A methionine sits on one strand of the target, a DUF306 domain-containing protein from Flavobacteriales, and offers its flexible, hydrophobic side chain to a nanobody docked against the surrounding strands and loops. The structures and effects described here all come from computational prediction, and none has been confirmed by experiment.

Target sequence: MKKLITLWLCIACISVWGQSDESDQLDYGFNGIWNSGNVSLDSLHTCLEVKNGTLASFKMILMLNNGAKVLQFNEAGKCFSDKALEALKTCSEGTQVMFSEVMQVQDNGGRSKVKGKSYIVVQ

Starting nanobody: QVQLVESGGGLVQAGGSLRLSCTASGYTDSFSIMAWYRQAPGKERELVAAITRDGYTVYADSVKGRFTISRDNTKNTVSLQMDSLKPEDTAVYYCNAIRFDPRTGEADHFWGQGTQVTVSS

Numbering runs sequentially along each chain, with no antibody scheme applied. The methionine is target M98, and the nanobody's CDR2 lies across it and the nearby S100, E101 and G116 to S118. CDR1 reaches target I61, the framework meets M63 and G67, and CDR3 rests against V70 and Q72. Each trial makes one substitution in the template, the best design so far.

## Trial 1: H109K

H109K, in CDR3, scores level with the template. The histidine lies against target V70, whereas the lysine hydrogen-bonds to the backbone of target A68. Trading a nonpolar contact for a polar one seems to come out even, and H109 stays.

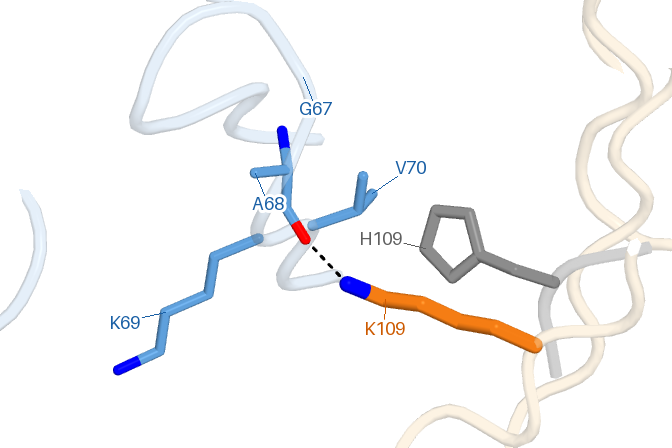
H109K beside target G67, A68, K69 and V70, with the old side chain in gray, the new one in orange and target residues in blue. Here and below, any dashes link polar atoms that lie close in one sampled model; the text counts only contacts that most of the models share.

## Trial 2: Y56M

In CDR2, Y56M is expected to enhance affinity greatly. The tyrosine covers target G116, K117 and S118 and hydrogen-bonds to S36 and the S118 backbone. Methionine gives up those bonds and keeps contact with G116 and K117.

The gains come elsewhere: binder T52 reaches target M98, binder D54 meets target S100, and framework L47 forms a backbone-to-backbone hydrogen bond with target N66. The rigid ring may have been keeping the nanobody from settling closely. The M56 design becomes the template.

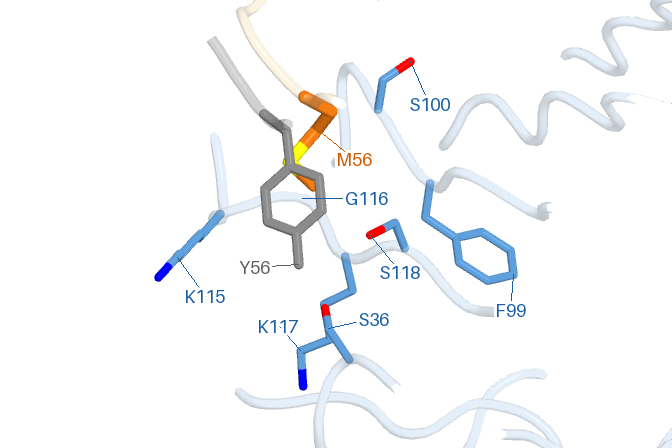
Y56M with target S36, F99, S100 and K115 to S118.

## Trial 3: F100I

F100I scores below the template. At this CDR3 position both side chains touch target Q72, so the contacts do not explain the loss. A flat ring may cover the glutamine better than a branched chain can. F100 is retained.

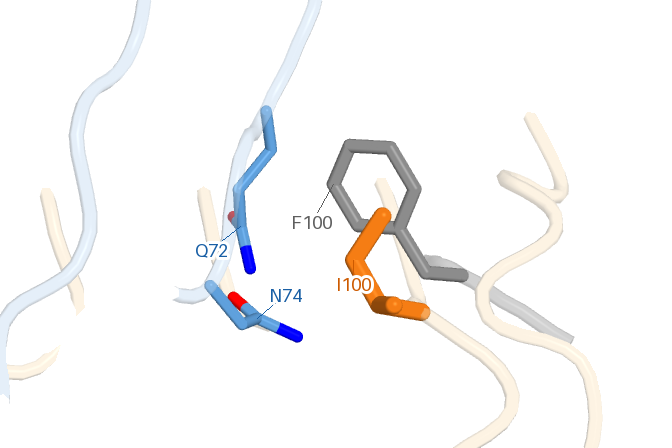
F100I near target Q72 and N74.

## Trial 4: D54E

Lengthening a CDR2 side chain with D54E is expected to reduce affinity. The aspartate fits against target S100 and E101 and hydrogen-bonds to the E101 backbone. Glutamate still touches E101 but loses that bond and brings its negative charge close to the target's own.

Binder T52 also leaves target S100, and binder R53 loses the salt bridge it makes to E101 in the template. New contacts from binder A50 to target M63, and from binder M56 to target M98 and F99, apparently do not compensate. D54 stays.

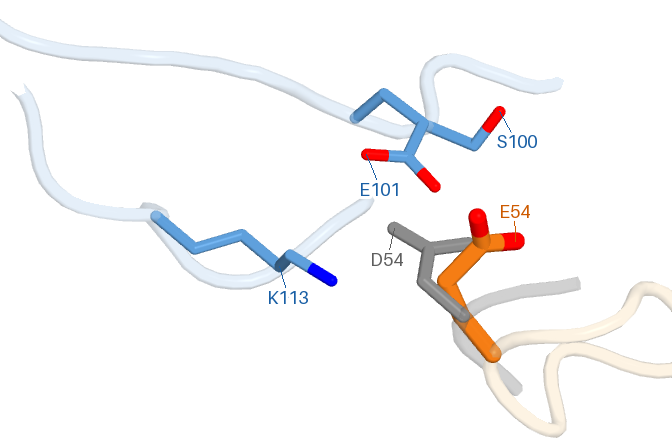
D54E with target S100, E101 and K113.

## Trial 5: R53W

R53W, also in CDR2, scores below the template. The arginine has mixed surroundings, lying near the like charge of target K59 while forming a salt bridge with target E101. Tryptophan finds no lasting contact. Although binder D54 picks up a salt bridge to target K113, losing the arginine's pairing probably costs more, and R53 is kept.

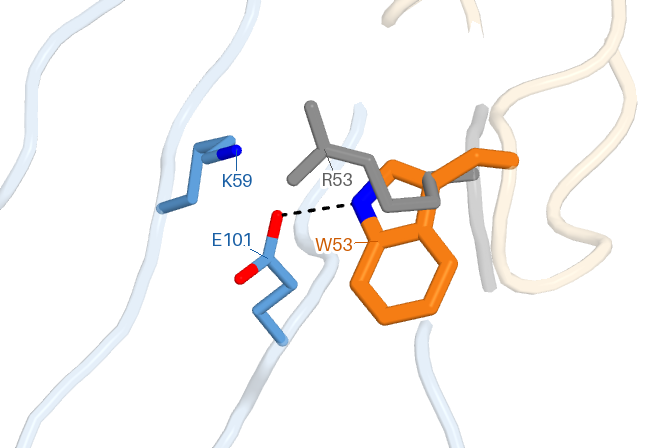
R53W with target K59 and E101.

## Trial 6: V58S

The CDR2 substitution V58S is expected to reduce affinity. Valine rests against target Q96 and M98; serine keeps the M98 contact and hydrogen-bonds to Q96. A hydroxyl must shed water to sit beside a methionine, and the new bond may not repay that cost. The template is unchanged.

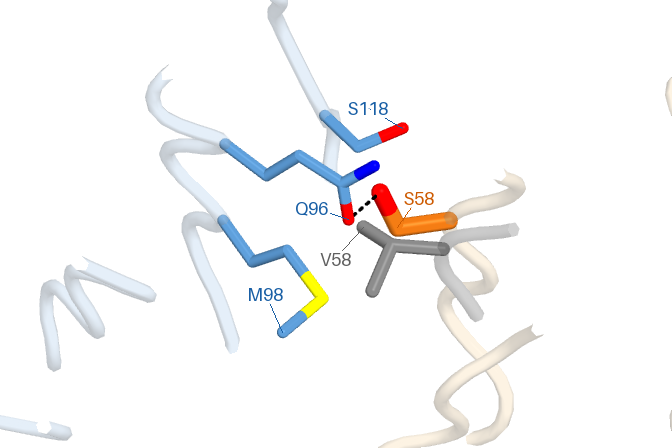
V58S beside target Q96, M98 and S118.

## Trial 7: V58A

V58A scores above the template. Alanine touches target Q96 and M98 just as valine does, and binder M56 now extends its contacts to target M98 and S118, though binder L47 loses its backbone bond to target N66.

Less bulk plausibly lets CDR2 lie closer to the strand. Since serine is also small and fares worse, the position seems to need a side chain that is nonpolar as well. A58 is carried forward.

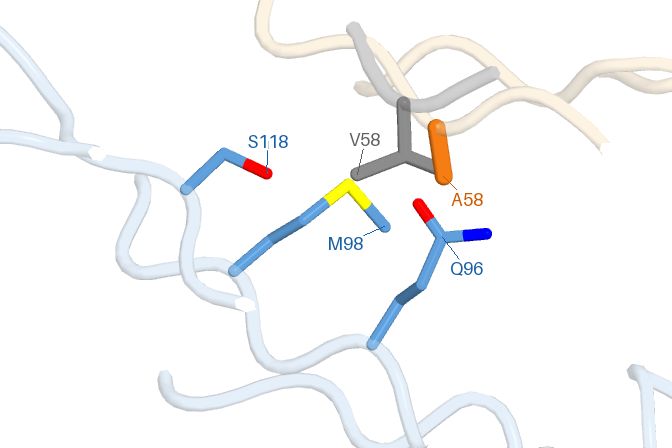
V58A beside target Q96, M98 and S118.

## Trial 8: Y59S

Y59S leaves predicted affinity essentially unchanged. This CDR2 residue hydrogen-bonds to target Q96 through its own backbone, which serine does equally well. The ring seems to add little to the interface, and the template keeps Y59.

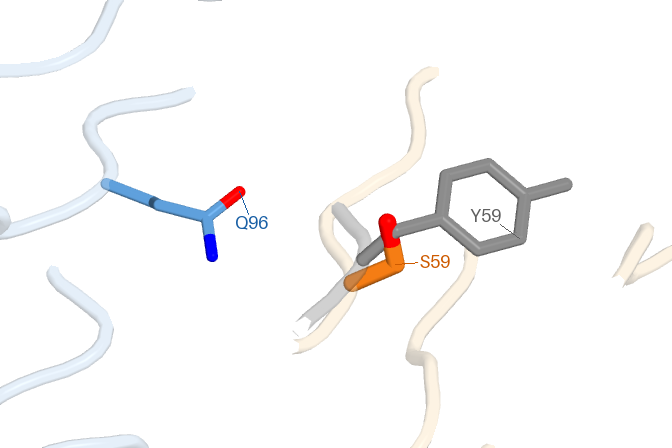
Y59S next to target Q96.

## Trial 9: D54Q

With D54Q, the design scores far below the template. Aspartate's snug contacts with target S100 and E101 give way to hydrogen bonds from glutamine to S100 and to the backbones of target E101 and V114. Meanwhile binder T52 loses target I61, and binder M56 loses target M98.

The longer, neutral side chain may make its bonds at the expense of the loop's overall fit, and the missing charge may matter too. D54 remains.

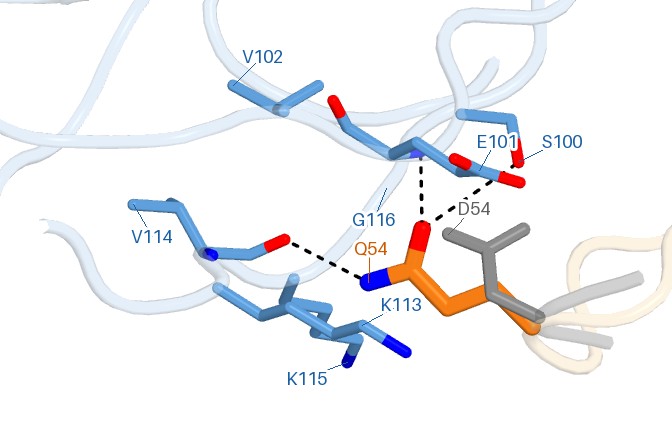
D54Q among target S100 to V102 and K113 to G116.

## Trial 10: R53A

R53A is expected to reduce affinity. Alanine makes no persistent contact, removing both the repulsion from target K59 and the salt bridge to target E101. A small replacement fails as the large tryptophan did, which points to the lost charge pairing more than to size. R53 stays.

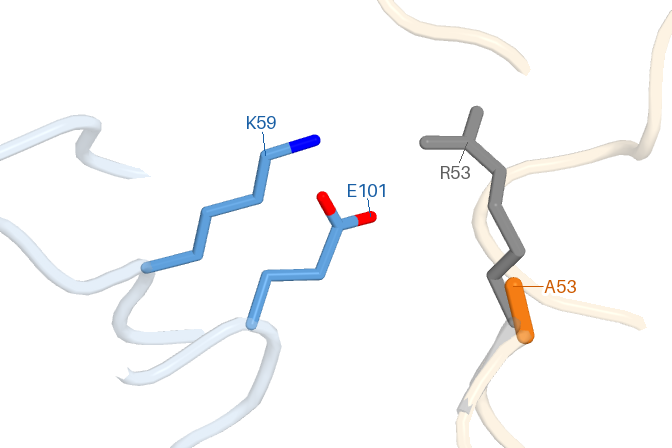
R53A with target K59 and E101.

## Trial 11: R53S

The R53S variant scores below the template. Serine only grazes target E101, where arginine forms its salt bridge, and the negative charge of binder D54 now lies close to that glutamate. Binder T52 also loses target I61, and binder M56 loses target S118. The arginine, which is retained, may help by offsetting the two neighboring acids.

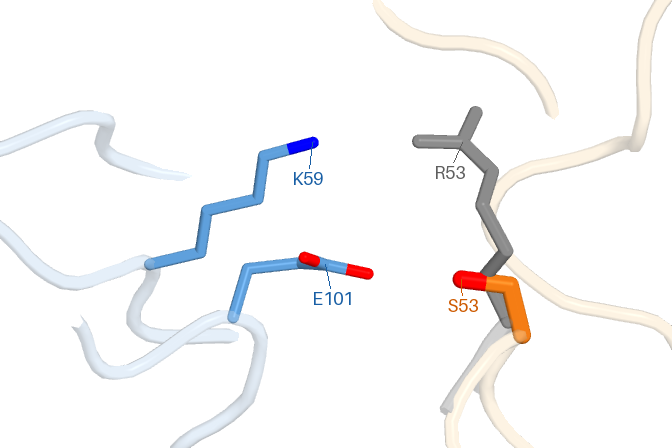
R53S with target K59 and E101.

## Trial 12: D54N

D54N is expected to reduce affinity sharply. Aspartate sits against target S100 and E101 and bonds to the E101 backbone, but the asparagine variant cannot be placed reliably on the target, so its contacts are unknown. The two side chains are nearly the same shape, which suggests that the carboxylate itself matters. The template keeps D54.

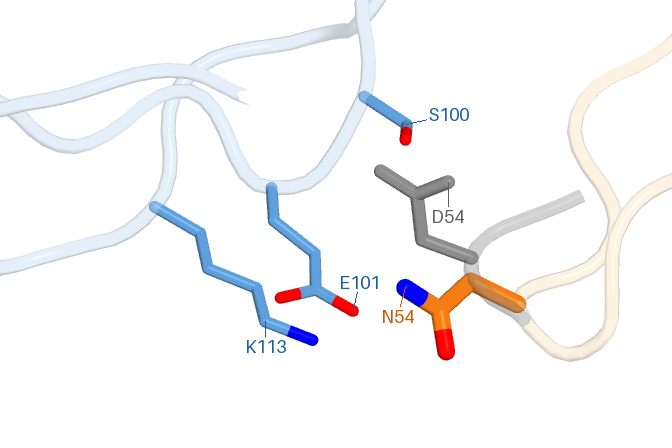
D54N with target S100, E101 and K113.

## Trial 13: M56T

M56T scores above the template. Methionine spans target M98, G116, K117 and S118. Threonine keeps all but S118 and adds a hydrogen bond to the backbone of target F99. Binder A50 gains contact with target M98, while binder L47 loses target G67 and binder T52 loses target I61.

From tyrosine to methionine to threonine, each reduction in size has helped, consistent with a tight space in which a short side chain can also reach the target's backbone. T56 joins the template.

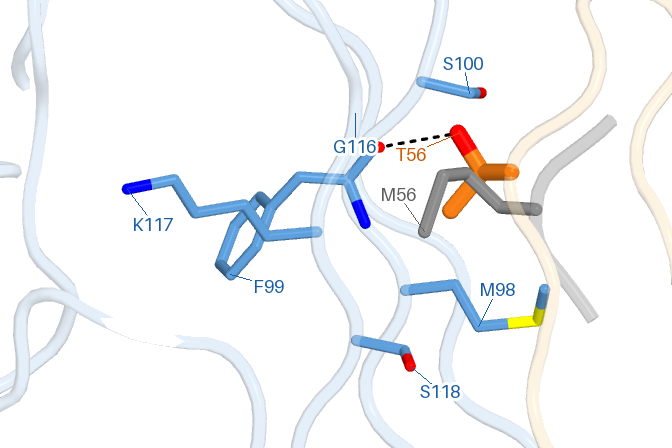
M56T among target M98 to S100 and G116 to S118.

## Trial 14: D101N

In the binder's CDR3, D101N scores about the same as the template. Neither side chain holds a contact with the target, so removing this charge appears to matter little. D101 is kept.

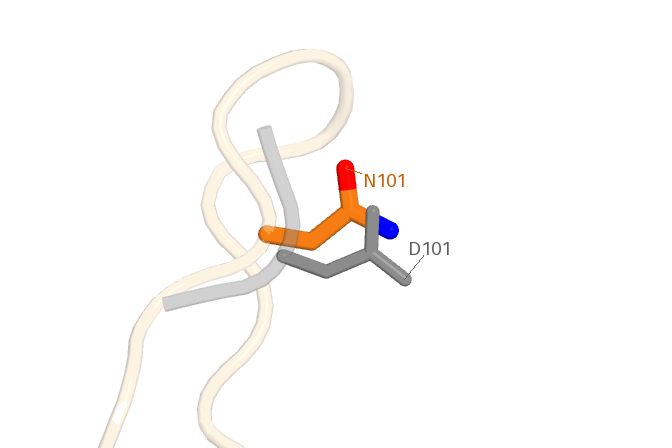
D101N, with no target residue close enough to be drawn.

## Trial 15: D29G

D29G, in CDR1, has no appreciable effect on predicted affinity. The position stays clear of the target with either residue, and the extra flexibility of glycine brings no evident benefit or penalty. D29 remains.

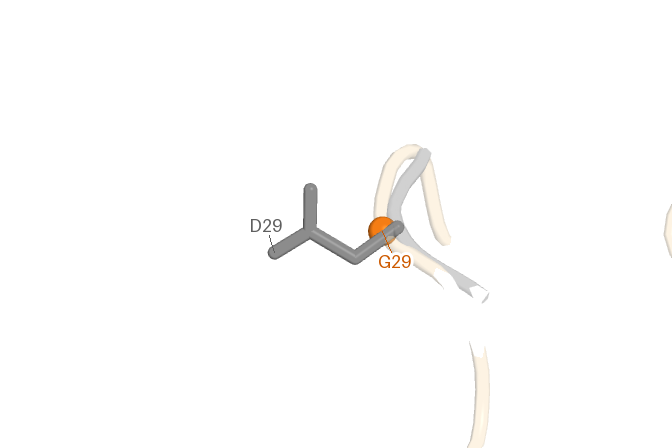
D29G, with no target residue in range to be shown.

## Trial 16: D54Y

D54Y scores far below the template. Here the aspartate touches target S100, E101 and K113 and retains its bond to the E101 backbone. With tyrosine, the prediction settles on no trustworthy docking arrangement. A bulky, uncharged ring probably cannot stand in for a short carboxylate beside that backbone and lysine, and D54 stays.

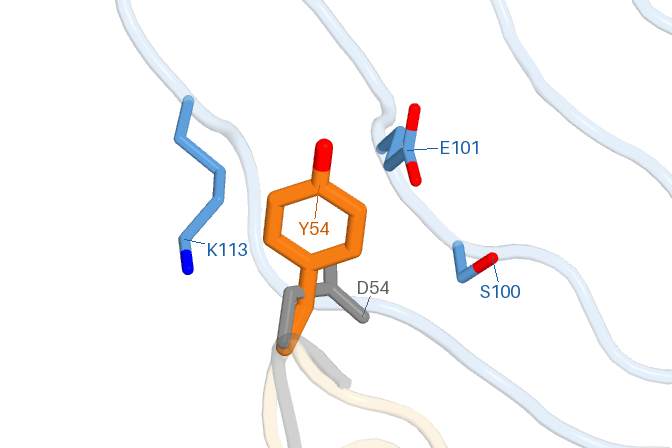
D54Y laid onto the earlier design's pose, with target S100, E101 and K113.

## Trial 17: I33V

I33V, in CDR1, scores on a par with the template. Valine preserves the hydrophobic contact with target I61, and binder H109 regains its contact with target V70 without an overall gain. Either branched side chain seems adequate, and I33 is kept.

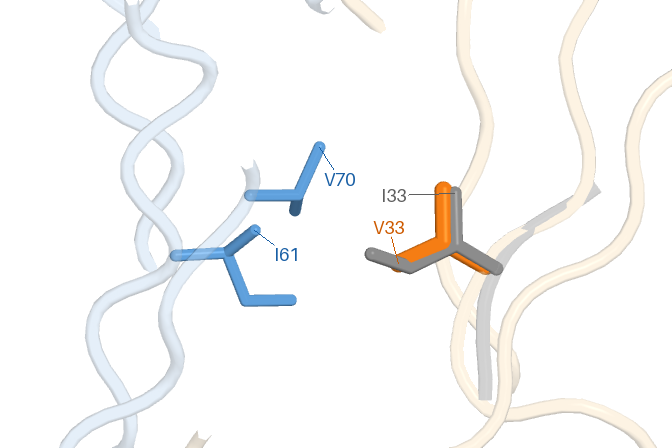
I33V with target I61 and V70.

## The best design

The best design is the template from trial 13, which differs from the start by Y56T and V58A. It scores far above the starting nanobody, and its interface is predicted with confidence.

Final nanobody: QVQLVESGGGLVQAGGSLRLSCTASGYTDSFSIMAWYRQAPGKERELVAAITRDGTTAYADSVKGRFTISRDNTKNTVSLQMDSLKPEDTAVYYCNAIRFDPRTGEADHFWGQGTQVTVSS

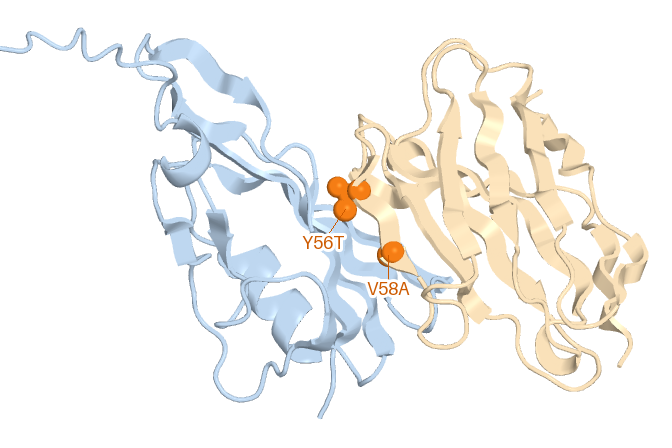
The whole final complex, with the target in pale blue, the binder in pale orange and the side chains that differ from the start as orange spheres.

## What this target wants

The predictions favor a compact CDR2 fitted around target M98, which binder A50, T52, T56 and A58 all touch. Position 56 does best with threonine, short and able to bond to the target's F99 backbone, and position 58 with small, nonpolar alanine. The backbones of binder T57 and Y59 add hydrogen bonds to target S118 and Q96.

Beside target S100, E101 and K113, the predictions call for aspartate at binder position 54: the longer acid scores lower, and every neutral replacement tried scores far lower. Arginine is preferred at 53, probably for its charge, although its salt bridge to target E101 is not a steady feature of the final model.

Around this center, phenylalanine is favored over isoleucine at binder position 100, against target V70, L71 and Q72, while either isoleucine or valine at 33 serves for target I61. Binder Y37, L47 and I98 meet target G67, M63 and V70 respectively, but are untested. Binder positions 29, 59, 101 and 109 tolerate the substitutions tried.

The predictions argue against bulk at 56 or 58, a hydroxyl at 58, and removing the charge at 53 or 54. They also discourage pursuing hydrogen bonds for their own sake, since serine at 58 and glutamine at 54 both add them and still score below their templates.